An exposed leucine, next to an arginine in a loop of the uncharacterized protein ycf53 from Cyanidium caldarium, marks the site where this antibody Fv sits. All structures and binding outcomes here are predictions from a modeled interface, not measurements.

Target sequence: MNRIRFISLILNLDSCDSNIQEYSRLAYVHDLNKLMDENFVSLLLIILKLAKNSKRLQPTYHNVYLFNLLKSYALSEIDGYVLGHFSRGFVNTLMHYKNAQYETLESLLSANNFFEANKFTQQILLELAGEQSKQRNWMYFTDVHSINHQSVSDLNHLWELYSQGNFGFSIQKRIWISVNKNWKKFWKKIGWINSNSKWLKYPGEFMWAVNAPPGHLPLFNQLRGVYVLEFIFDYYL

Starting Fv: VH: QVQLVQSGAEVKKPGASVKVSCETSGYTFTSYGISWVRQAPGHGLEWMGWISAYNGDTNYAQKLQGRVTMTTDTSTSTAYMELRSLRSDDTAVYYCARDEWFGEDAFDIWGQGTLVTVSS VL: DIQMTQSPSSVSASVGDRVTITCRASQGIRNWLAWFQHKPGKAPKLLIYAASSLQSGVPSRFSGSGSGTDFTLTISSLQPEDFATYYCQQDNRYPLTFGQGTRLEIK

Structure prediction before any mutation:
Amino acid sequence: MNRIRFISLILNLDSCDSNIQEYSRLAYVHDLNKLMDENFVSLLLIILKLAKNSKRLQPTYHNVYLFNLLKSYALSEIDGYVLGHFSRGFVNTLMHYKNAQYETLESLLSANNFFEANKFTQQILLELAGEQSKQRNWMYFTDVHSINHQSVSDLNHLWELYSQGNFGFSIQKRIWISVNKNWKKFWKKIGWINSNSKWLKYPGEFMWAVNAPPGHLPLFNQLRGVYVLEFIFDYYL
Amino acid sequence: QVQLVQSGAEVKKPGASVKVSCETSGYTFTSYGISWVRQAPGHGLEWMGWISAYNGDTNYAQKLQGRVTMTTDTSTSTAYMELRSLRSDDTAVYYCARDEWFGEDAFDIWGQGTLVTVSS
Amino acid sequence: DIQMTQSPSSVSASVGDRVTITCRASQGIRNWLAWFQHKPGKAPKLLIYAASSLQSGVPSRFSGSGSGTDFTLTISSLQPEDFATYYCQQDNRYPLTFGQGTRLEIK
């Protein structure tokens, strides 16, 4: 892949990627790393500035990955630009999410801290489900009805974008449908149960990295029933 | 307010079976698991396995596989542990503990313990 | 299986002393370690979870530290009620395993 293709990905991804869940290609994303040097990083920063100023920039997993890669070079110009224009986070800034907790979630996801991002996702869901769920520290099956649809969609969008399309409730839903809504096949395919159909030990036996099985994260406790996750799949995605 | 109350002490002969009960109260029984832990005299704590009160799924310690059966009764909010083919080294205090499987604070609430003595 | 090794096996200390108990895992467990206090005739009591998080209702003189394979429980100012046996437990992988215990005697 050449540098012209990187520029095309920044500028044209929304026309080439009408559905972001269709573009989970880790090998393609890894090839982007092979072409980076400081001169190209500076060029990509200039292109990002121009795209943002046009007000047409929409987050995709490619430009989220690129933004994080630019940040990893720790150049003073990059740090200054990020602080000045993306202090709330790249996706939060572009999408104007209203919930301040999504800034924290994005920060955790951008740092590849999937363990803490998963814990924080559970906290967000409990707060959205109401005061009793928050105090109890788990959700009764009827509490899911109180969750705002857009909040679930926004939360899922962050997971998809920062996992190169590998994680999120939407990815889990797709896999669940692909196994004809069979829960045990679903759990095995996303890696929540092992080959002996035994539940993995939380947290140490779960995978907290982007190379986990598709749909592995975020976790959702199935030993309190499947209803909450099924409702999310059927009605909020 | 959360309580786990176990059945009383038992004396058994080698080769017999024992079934210890763990009656729960003060919380939604089907929303947590139950782990079983034992302590032989002069020894440390040993995890035996756990059971989901929601659907009956189990995970047993390998060295007890084939000899242990864990069950629940939702109508009485009670968990049971049965250990078969008892040996003298099964003499121990047996504990049940509430298990927040997706939590970081495992075994937050314990039963009072049940002494099982296996003597020839 | 992950082996948990505690040191020392027993300790005698006076009221007011600082006591330190160590626990070593046979393989990395990140911070998924709990500490329990066990008094004769009573159920074990959870003190510390996730290596350093203090359980609700546990006095602040108890603290935990460590990650990976090496962990420490510290009692900063020993009280008469702290006479007990202390166990570490890895919460990382099945089967869950405990250390052999450290008996604390107050003199």

Numbering is sequential along each chain. Binder residues carry a VH or VL label, and unlabeled residues are the target's.

Initially, CDR-H2 and VH Trp101 surround that leucine, Leu223. VH Glu100 forms a salt bridge with Arg224, as does VL Asp91 with Lys201. Each variant is compared with the baseline, the best design so far.

## The CDR-H3 tip and CDR-L3

What does VH Trp101Phe/Phe102Glu/Gly103Val with VL Arg93His do? Predicted affinity is about the same, and the baseline stays. The Fv, however, docks differently. VH residue 101 leaves Trp199 and Leu223 for Lys55 and His96, VH residue 102 abandons Tyr202, VH Val103 makes a backbone hydrogen bond to Arg56, and VL residue 93 trades Glu205 for Ser54. Similar outcomes can hide different interfaces.

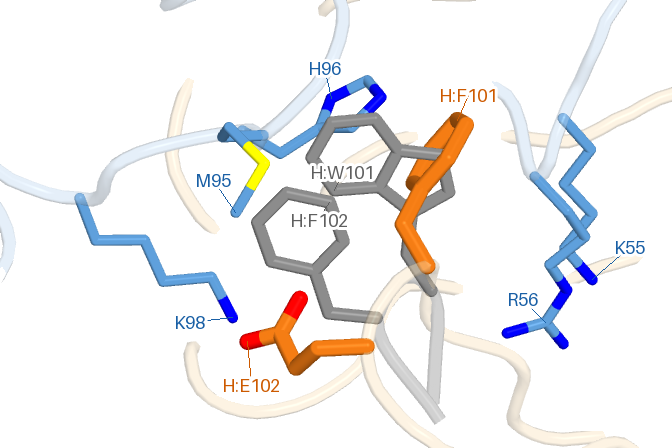
VH Trp101Phe/Phe102Glu near Lys55, Arg56 and His96, with the old binder laid onto the new pose (old side chains gray, new orange, target residues blue). In every panel, a dashed line is a polar contact in that particular model; the text goes by what most predictions agree on, which may be fewer bonds.

## CDR-H1 and CDR-L1

How does VH Ser35His with VL Arg30Ser/Asn31Ser fare? Predicted affinity decreases sharply, and no reliable pose emerges. The old contacts do not explain this: VL Arg30 only grazes Trp208, and the other positions have no stable partner.

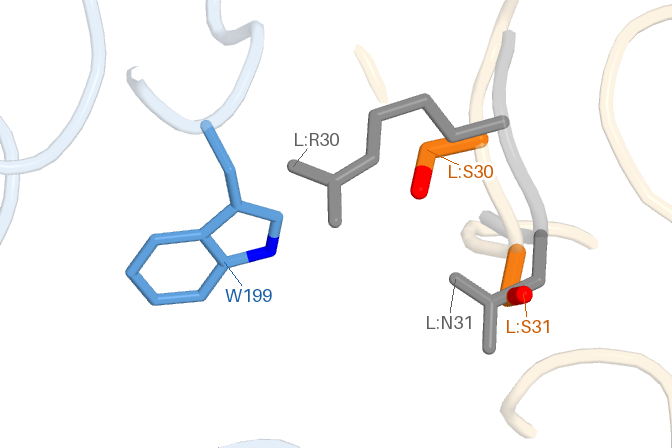
VL Arg30Ser/Asn31Ser and Trp199, with the old binder overlaid on the new pose.

## CDR-H1, CDR-H2 and CDR-L1

What if VL Arg30Ser/Asn31Ser comes with VH Gly33Ala/Asn55Phe? Predicted affinity increases, and this variant becomes the baseline. Where VH Asn55 only brushes Leu223, phenylalanine rests against both Leu223 and Trp187. Covering this hydrophobic patch may supply the gain, though no substitution is isolated and the other new residues make no lasting contact. The VL serines are tolerated here, casting suspicion on VH His35 in the previous variant.

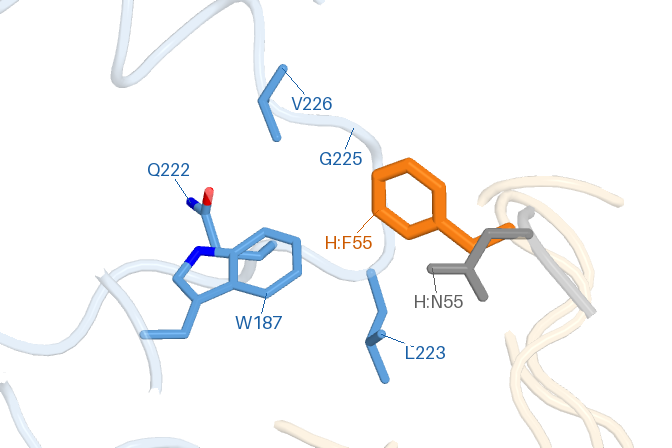
VH Asn55Phe beside Trp187, Leu223 and Val226.

## VH position 52

What comes of VH Ser52Ile in CDR-H2? Predicted affinity holds about level, so serine stays. Isoleucine turns a glancing contact with Leu223 into packing against Leu223 and Trp199. Yet VH Phe55 exchanges Leu223 for Val226 and VH Glu104 loses its salt bridge to Lys119, so gains and losses may cancel.

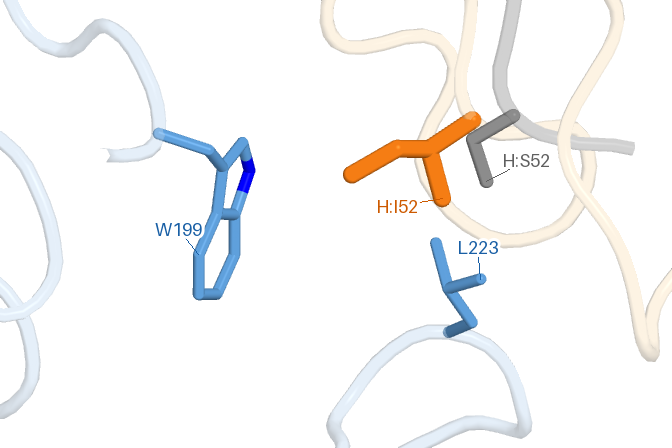
VH Ser52Ile with Trp199 and Leu223.

## VH position 100

How does the complex respond to VH Glu100Trp in CDR-H3? The substitution is predicted to destabilize it and is dropped. Tryptophan lies against Arg224, but the salt bridge is gone. Although neighboring residues gain packing, this arginine appears better served by an opposite charge than by a ring.

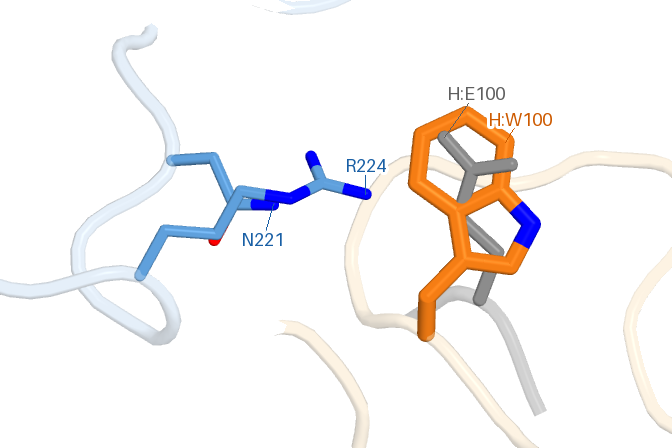
VH Glu100Trp with Asn221 and Arg224.

## Charges in both CDR3 loops

What follows from VH Asp105Ser with VL Asp91Ala/Arg93Ser? Predicted affinity decreases greatly, leaving no dependable pose. In the baseline, VL Asp91 engages Lys201 and VL Arg93 leans on Glu205, while VH Asp105 has no regular partner. Removing complementary charges could be responsible, but the effects cannot be separated.

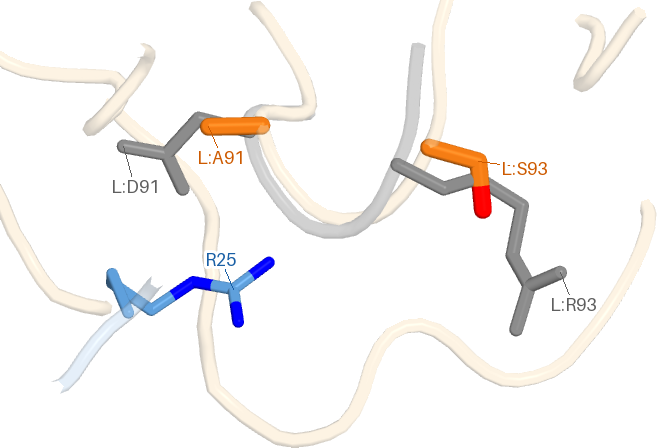
VL Asp91Ala/Arg93Ser and Arg25, with the old binder overlaid on the new pose.

## VH positions 102 and 105

Where does VH Phe102Leu/Asp105Asn lead? The pair is predicted to stabilize the complex and is carried forward. VH Leu102 keeps phenylalanine's contacts with Tyr202, Leu219 and Asn221, gives up Gln122, and reaches Phe206 and Phe220. A branched side chain may fit this largely hydrophobic pocket better than a flat ring. VH Asn105 has no stable contact, though it could contribute indirectly.

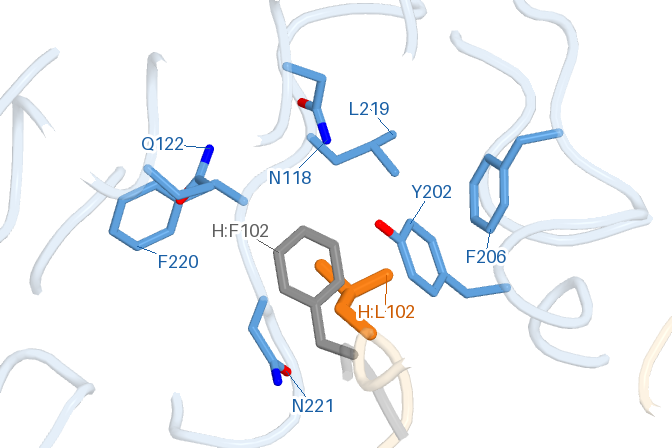
VH Phe102Leu among Tyr202, Phe206, Leu219 and Phe220.

## VL positions 91 and 93

What is the effect of VL Asp91Tyr/Arg93Lys? Predicted affinity decreases slightly, and the baseline stands. VL Lys93 still meets Glu205, but VL Tyr91 only skims Lys201 and Tyr202. Losing aspartate's salt bridge may matter, as may the loss of CDR-H1 packing against Trp138.

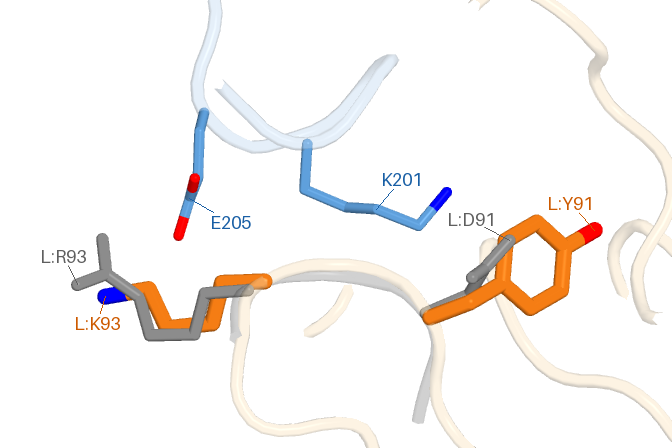
VL Asp91Tyr/Arg93Lys with Lys201 and Glu205.

## VL position 93

And VL Arg93Lys alone? Predicted affinity is essentially unchanged, so arginine remains. Either long, positive side chain lies along Glu205. This points to the tyrosine, or the combination, as the source of the preceding small decrease.

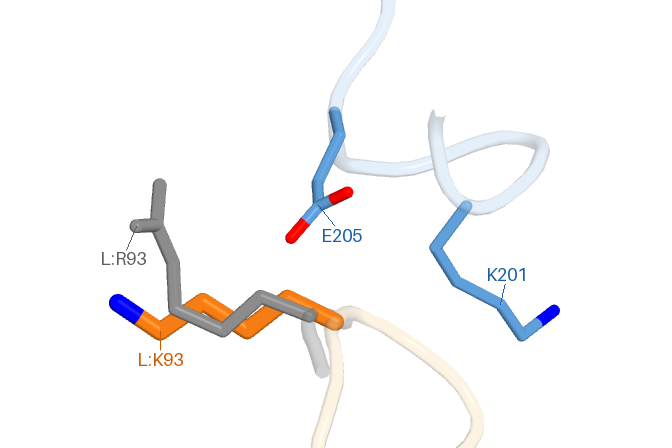
VL Arg93Lys beside Lys201 and Glu205.

## VH position 103 and VL position 91

What happens when VH Gly103Ser accompanies VL Asp91Tyr? Predicted affinity hardly moves, and neither is adopted. VH residue 103 grazes Tyr202 before and after. VL Tyr91 replaces the Lys201 salt bridge with a backbone hydrogen bond. New hydrogen bonds from VH Trp101 to Asn221 and from VL Asn92 to Gly204 may compensate.

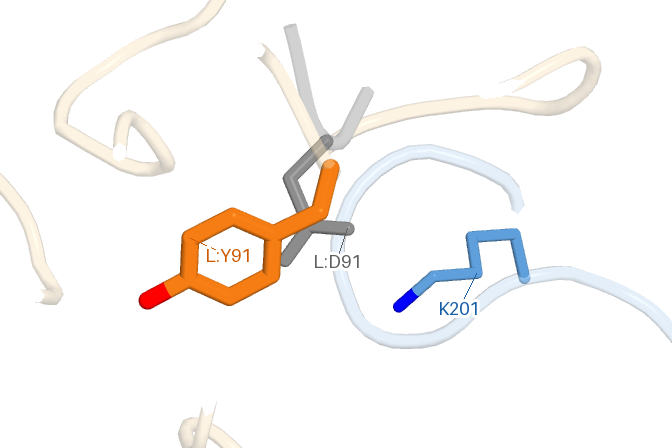
VL Asp91Tyr next to Lys201.

## VH positions 33, 103 and 109

How does VH Ala33Gly/Gly103Ser/Ile109Y compare, with alanine returned to the starting glycine? Predicted stability is about equal, leaving the baseline in place. VH positions 33 and 109 have no persistent contact, and VH Ser103 just brushes Tyr202. The VH Trp101 backbone again bonds to Asn221, perhaps offset by loss of the salt bridge between VL Asp91 and Lys201.

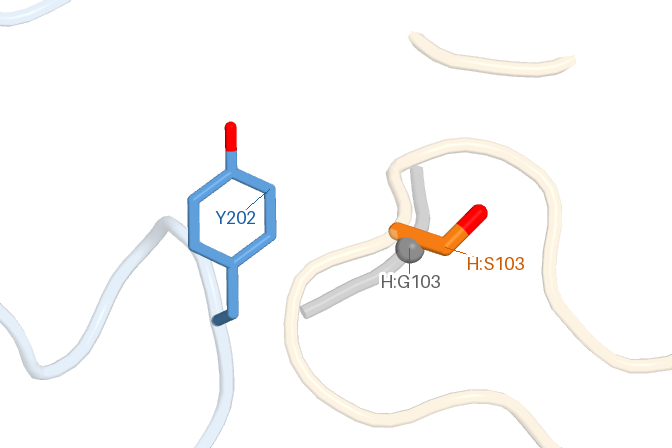
VH Gly103Ser near Tyr202.

## CDR-H1, CDR-H3 and CDR-L2

What about VH Ala33Gly/Gly103Ser with VL Ala50Ser? Predicted affinity increases, and all three enter the baseline. Their own contacts, unchanged and minimal at most, do not explain it. Elsewhere, VH Phe55 reaches Trp199, and the VH Trp101 backbone bonds to Asn221, as in each variant introducing VH Ser103. That serine may shape the loop, but the earlier ties suggest that the gain depends on the combination.

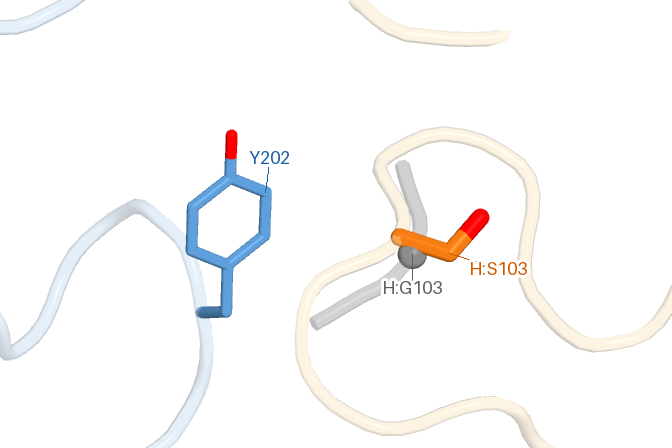
VH Gly103Ser alongside Tyr202.

## VH position 32

What does VH Tyr32Arg bring to CDR-H1? Predicted affinity stays much the same, and tyrosine is retained. The ring lightly touches Trp138 and Arg224, whereas arginine puts a like charge near Arg224. Solvent exposure may soften the expected repulsion.

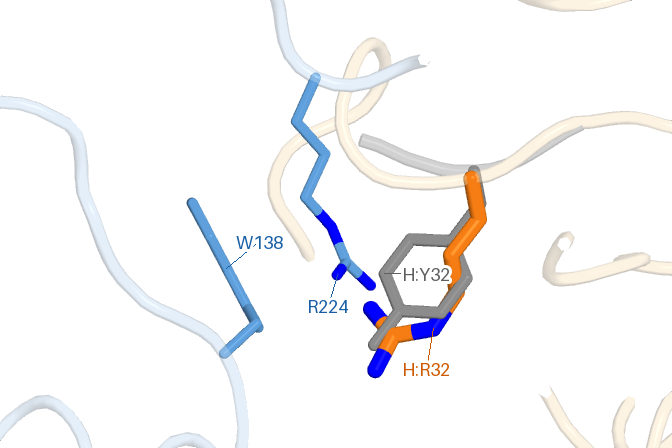
VH Tyr32Arg with Trp138 and Arg224.

## VH position 102

What results from VH Leu102Phe? This reversal is predicted to destabilize the complex, so leucine stays. Phenylalanine keeps most of the pocket but misses Phe206. VH Phe55 also loses Trp199, and VH Trp101 loses its backbone bond to Asn221. Made alone, this substitution isolates the preference for leucine, probably a matter of shape.

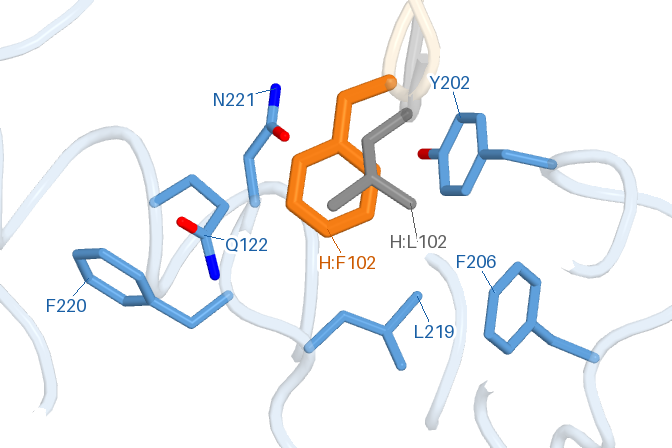
VH Leu102Phe among Tyr202, Phe206, Leu219 and Phe220.

## The resulting design

The best design carries VH Asn55Phe/Phe102Leu/Gly103Ser/Asp105Asn and VL Arg30Ser/Asn31Ser/Ala50Ser. Its predicted affinity is far above the starting Fv's, and its interface is modeled with confidence.

Final Fv: VH: QVQLVQSGAEVKKPGASVKVSCETSGYTFTSYGISWVRQAPGHGLEWMGWISAYFGDTNYAQKLQGRVTMTTDTSTSTAYMELRSLRSDDTAVYYCARDEWLSENAFDIWGQGTLVTVSS VL: DIQMTQSPSSVSASVGDRVTITCRASQGISSWLAWFQHKPGKAPKLLIYSASSLQSGVPSRFSGSGSGTDFTLTISSLQPEDFATYYCQQDNRYPLTFGQGTRLEIK

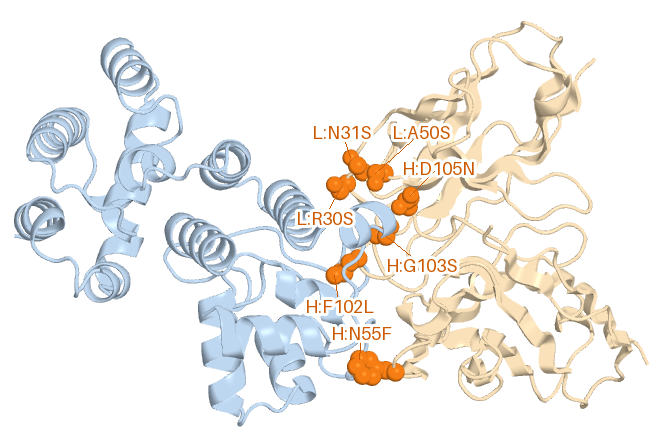
The final complex, with target pale blue, binder pale orange and side chains that differ from the start as orange spheres.

The predictions favor a closely fitted hydrophobic center. VH Trp101 spans Trp199, Phe206, Asn221 and Leu223, while leucine at VH 102 suits the neighboring pocket better than phenylalanine. The aromatic VH Trp50, VH Tyr54 and VH Phe55 gather around Leu223, with the last extending to Trp187.

Around that center, they favor complementary charges: glutamate at VH 100 for Arg224 and at VH 104 for Lys119, and arginine or lysine at VL 93 beside Glu205. The salt bridge from VL Asp91 appears dispensable.

They argue against trading VH Glu100 for tryptophan, against the combination that strips charges from both CDR3 loops and, tentatively, against histidine at VH 35. Extra packing, as at VH 52, need not raise predicted affinity when other contacts give way.